The target is a helix-turn-helix protein: MSEFPERLRRLRENMRPVRSMTVTSQLMGLHPDMLRRYERGEVEPSMGALYKIADYYGVSTDYLMGRTNFPFVHRL

The starting binder is a nanobody, numbered sequentially along its chain: EVQLVESGGGLVQPGRSLTLSCAASGFSVSTNALGWYRQAPGKQRELVAAIKGERTYYADSVKGRFTISRDNAKNSIYLQMNSLRPEDTALYYCAALLGSTSDLYWGQGTQVTVSS

All structures and effects on binding described here are computed predictions, not measurements.

Problem: Estimate whether the binder substitution R55K improves, impairs or maintains binding.

Solution: It likely maintains it. Arginine and lysine are both long and positively charged, and at this CDR2 position both rest against target L76. Binder Q44 loses its hydrogen bond to target D55 at no evident cost. The starting design remains the parent sequence, the best so far, on which the next variant is built.

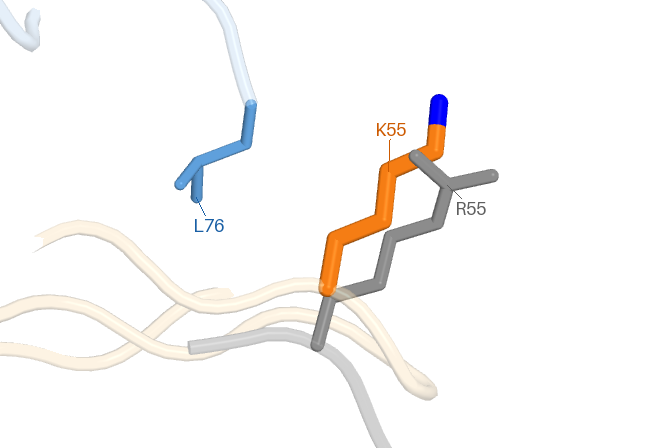
R55K beside target L76, with the old side chain in gray, the new in orange and the target in blue. These views use one predicted model apiece and draw its polar contacts as dashes; the discussion ignores those that don't recur across predictions.

Problem: Should I expect Y57K in CDR2, together with L104V in CDR3, to boost binding?

Solution: No, expect a decline. In the parent sequence, binder Y57 lies against target H74 and hydrogen-bonds to it, while L104 touches target L11 and P71 and bonds through its backbone to target N14. The variant cannot be placed reliably, and either substitution could be responsible.

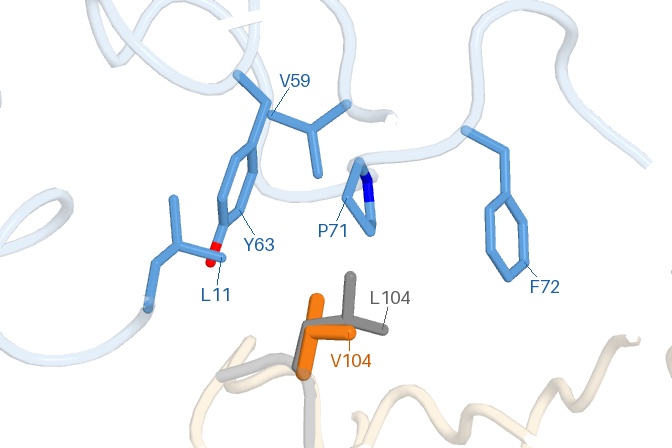
L104V among target L11, V59, Y63, P71 and F72.

Problem: Does pairing R55K with S102N in CDR3 do anything to binding at all?

Solution: Yes, it strengthens predicted binding, and both substitutions enter the parent sequence. Since R55K alone is neutral, the asparagine probably makes the difference, though the contacts do not show how. Like serine, N102 touches target N69 and makes a backbone hydrogen bond to target Y63. K55 only grazes target L76, and the bond from binder Q44 to target D55 is again lost.

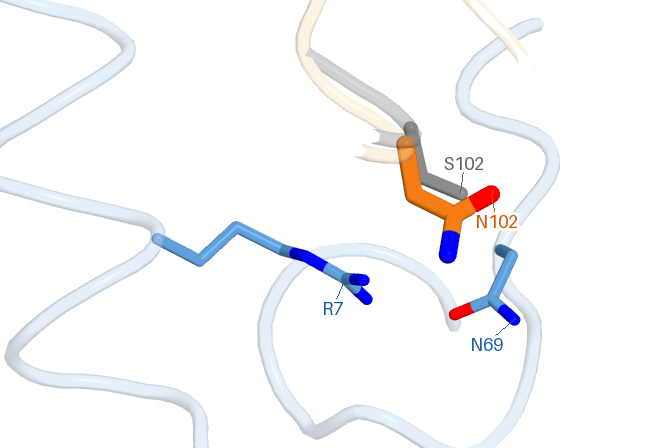
S102N with target R7 and N69.

Problem: Compared with the parent sequence, does the N102T version have improved binding?

Solution: No, predicted binding declines. No dependable pose shows whether the contacts with target Y63 and N69 survive. Threonine branches next to the backbone, unlike serine or asparagine, and may distort a loop that bonds through that backbone.

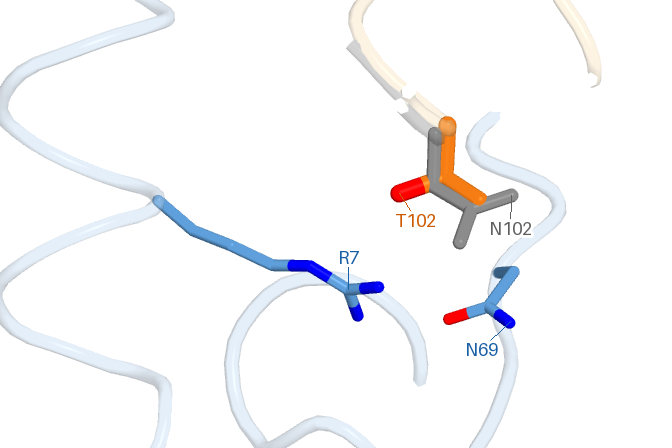
N102T with target R7 and N69.

Problem: Is it true that L97H plus T101N, both in CDR3, would leave binding unaffected?

Solution: No, modelled binding drops sharply, and the pose becomes uncertain. Binder L97 sits against target F70 and P71, whereas T101 has no steady contact. A polar histidine on that oily surface is the likelier culprit, but the two effects are not separated.

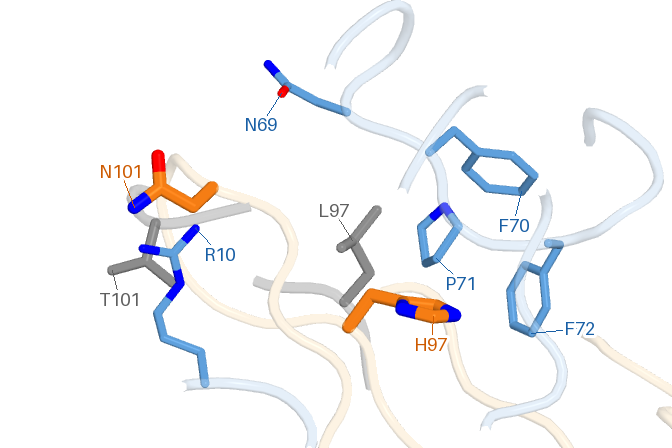
L97H and T101N with target R10, N69, F70, P71 and F72.

Problem: Is the Y105S variant an improvement or a regression over the parent sequence?

Solution: A large predicted regression. This CDR3 tyrosine leans on target N14, and with serine no clear binding arrangement emerges. The small side chain probably cannot replace the ring's broad surface.

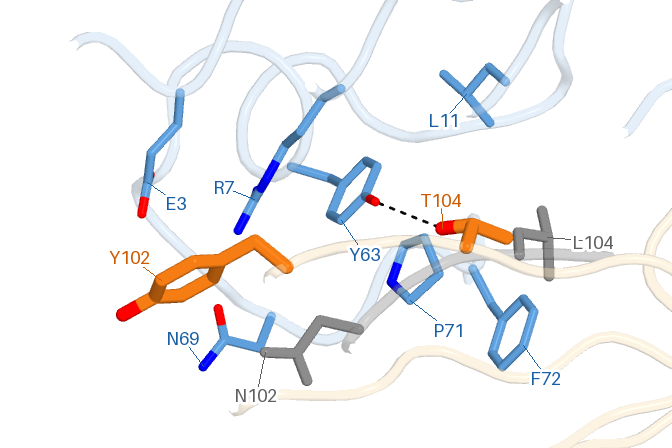
Y105S laid onto the parent sequence's pose, beside target N14.

Problem: Estimate whether K55S improves, impairs or maintains binding.

Solution: It likely impairs it. Binder K55 only brushes target L76, while serine settles against it, so the contacts do not explain the decline. Lysine stays.

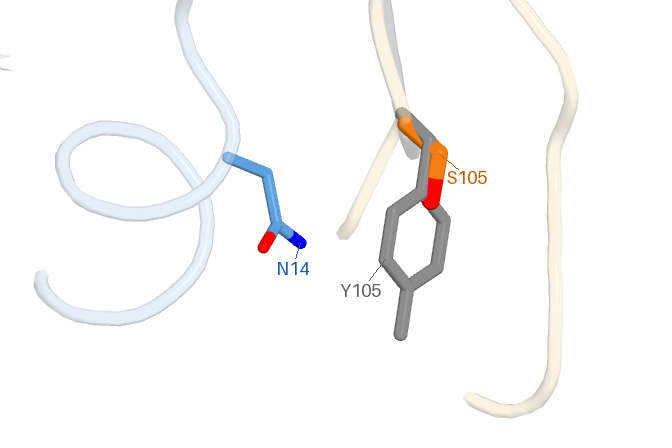

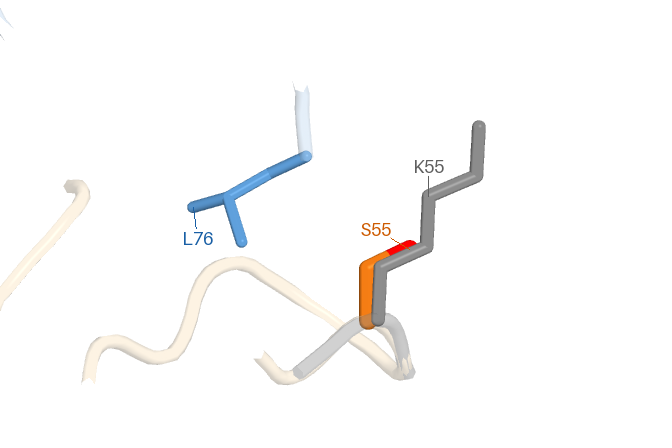

K55S beside target L76.

Problem: Should I expect L97E to boost binding?

Solution: No, expect a decline. Leucine's contacts with target F70 and P71 give way to an unresolved pose. Burying a charge against nonpolar rings is costly, and both this variant and the one containing L97H fit a preference for a hydrophobic residue here.

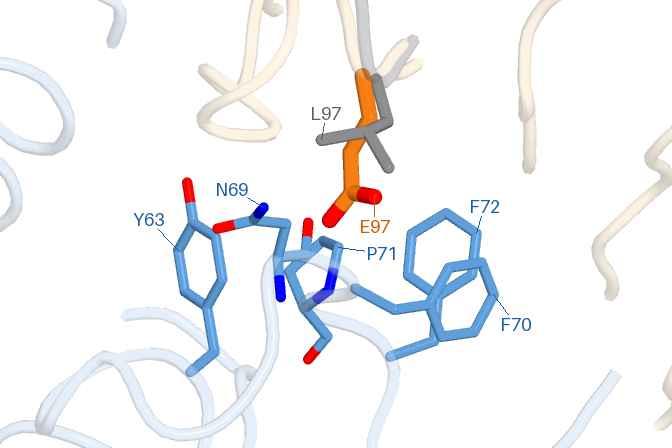
L97E laid onto the parent sequence's pose, with target Y63, N69, F70, P71 and F72.

Problem: Does A50L, in CDR2, do anything to binding at all?

Solution: Yes, it greatly strengthens predicted binding. Alanine touches target F72 and L76. Leucine keeps both and reaches target F70, while binder L97 gains contact with F72. The larger side chain appears to fill spare room in a hydrophobic patch, and it joins the parent sequence.

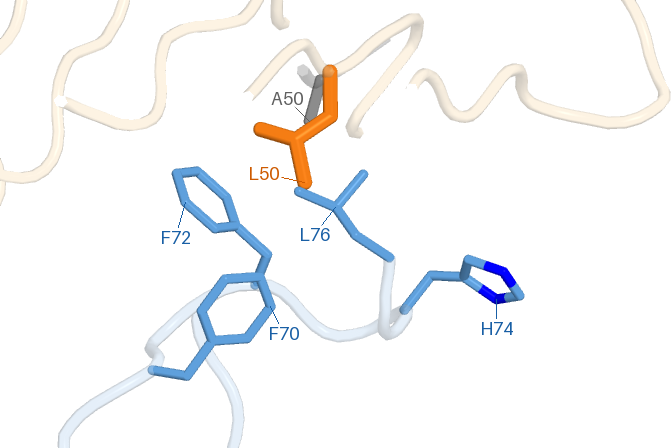
A50L with target F70, F72, H74 and L76.

Problem: Could you tell me if the D103Q version binds better than the parent sequence?

Solution: No, computed binding falls steeply. D103 in CDR3 forms a salt bridge with target R10. Neutral glutamine still touches R10 and adds a hydrogen bond to target N14, but this apparently cannot make up for the lost charge pair.

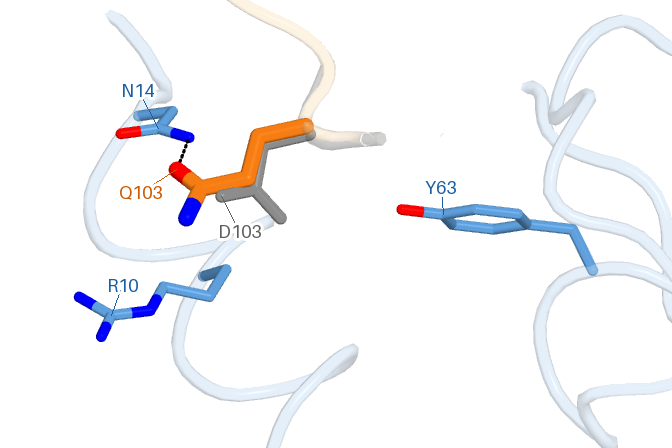
D103Q with target R10, N14 and Y63.

Problem: Is it true that L50N would leave binding unaffected?

Solution: No, a large drop is predicted, with no trustworthy pose. Asparagine is close to leucine in size, but its polar amide is presumably a poor partner for leucine's nonpolar neighbors, target F70, F72 and L76.

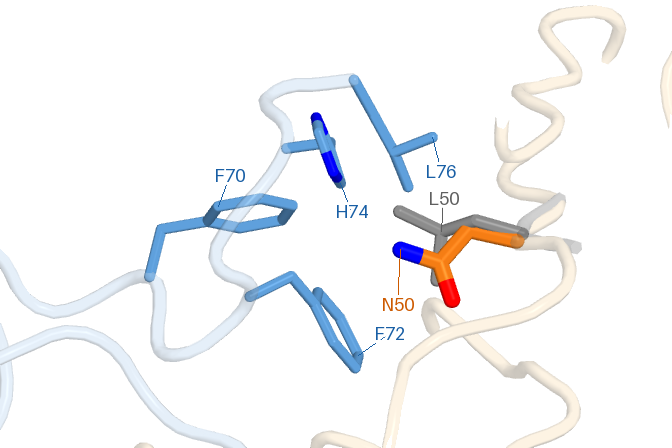
L50N with target F70, F72, H74 and L76.

Problem: Is the L50M variant an improvement or a regression?

Solution: A predicted regression. Methionine reaches target F70, F72 and L76 just as leucine does, so the contacts alone give no reason. Its more flexible chain may cost more to hold in place.

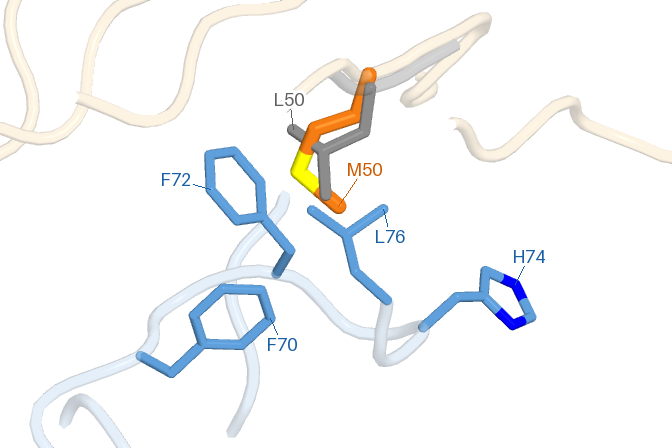
L50M with target F70, F72, H74 and L76.

Problem: Estimate whether Y105Q improves, impairs or maintains binding.

Solution: It likely impairs it severely. Glutamine still meets target N14, but the pose shifts: binder L50 leaves target F70, and binder W106 loses its backbone-to-backbone hydrogen bond with N14. Together with Y105S, this suggests that the tyrosine ring helps hold the binder in register.

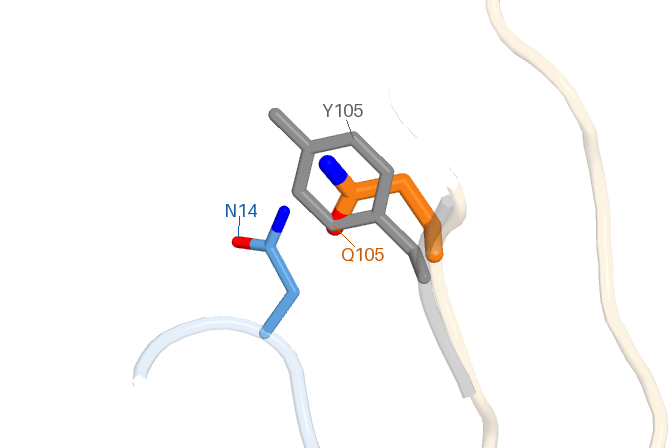
Y105Q beside target N14.

Problem: Should I expect L50F to boost binding?

Solution: No, expect a decline. Phenylalanine keeps target F70 and F72 but loses L76, and the backbone bond between binder W106 and target N14 disappears. The rigid ring may be too bulky for the space that leucine fills.

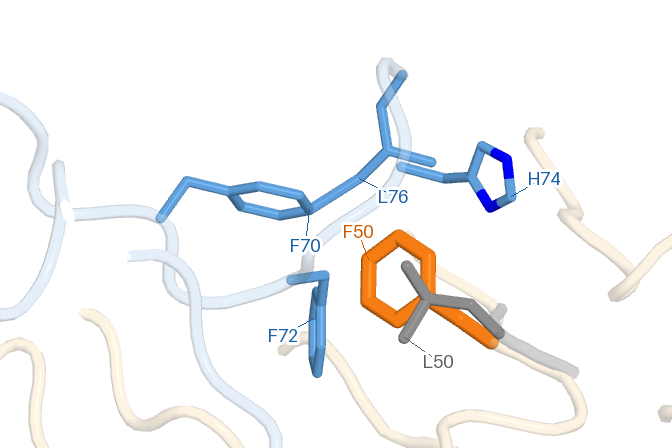
L50F with target F70, F72, H74 and L76.

Problem: Does L104F do anything to binding at all?

Solution: Yes, it greatly weakens modelled binding and leaves the binder's placement in doubt. L104 nestles among target L11, P71 and F72, with its backbone bonded to target N14. A larger ring plausibly overcrowds this site.

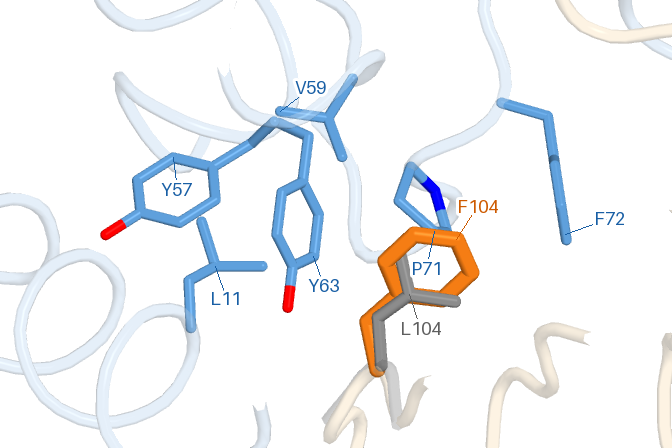
L104F among target L11, Y57, V59, Y63, P71 and F72.

Problem: Compared with the parent sequence, does the binder's Y57S version have improved binding?

Solution: Yes, predicted binding improves, and the substitution is kept. In the current parent sequence, the tyrosine touches target H74 without its original hydrogen bond, whereas serine makes both contact and bond. Binder framework residue L47 also gains contacts with target V73 and H74, plus a backbone hydrogen bond to H74. The smaller side chain may let the target's tail come closer.

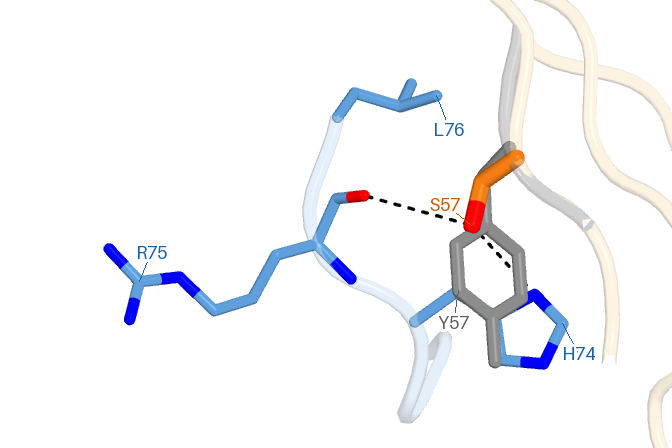
Y57S with target H74, R75 and L76.

The best design carries A50L, R55K, Y57S and S102N, and is predicted to bind far better than the start: EVQLVESGGGLVQPGRSLTLSCAASGFSVSTNALGWYRQAPGKQRELVALIKGEKTSYADSVKGRFTISRDNAKNSIYLQMNSLRPEDTALYYCAALLGSTNDLYWGQGTQVTVSS

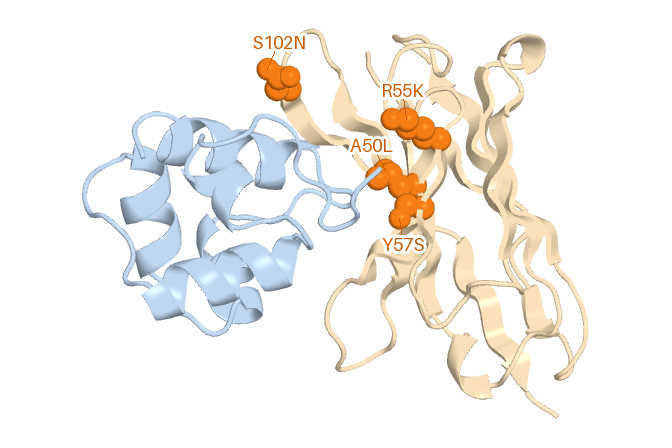
The final complex, with the target in pale blue, the binder in pale orange and the substituted side chains as orange spheres.

The predictions favor a binder that covers the target's hydrophobic loop, around F70, P71, F72 and L76, with leucines at positions 50, 97 and 104. Shape seems to matter as well as oiliness, since leucine at 50 outperforms alanine, methionine and phenylalanine.

Along the target helix, they favor an acidic binder D103 opposite target R10 and an aromatic Y105 against target N14, flanked by backbone bonds from L104 and W106. Elsewhere they prefer a small hydrogen-bonding serine at binder 57, asparagine at 102, and lysine or arginine at 55. Framework residues Y37, Q44, R45, L47 and Q108 also touch the target in the final model, though no variant tests them.

The changes to avoid, by these predictions, are polar or charged residues at 50 and 97, aromatic bulk at 50 or 104, threonine at 102, serine at 55, and loss of the charge at 103 or the ring at 105. Smaller residues at 104 are also suspect, but are tested only alongside other substitutions.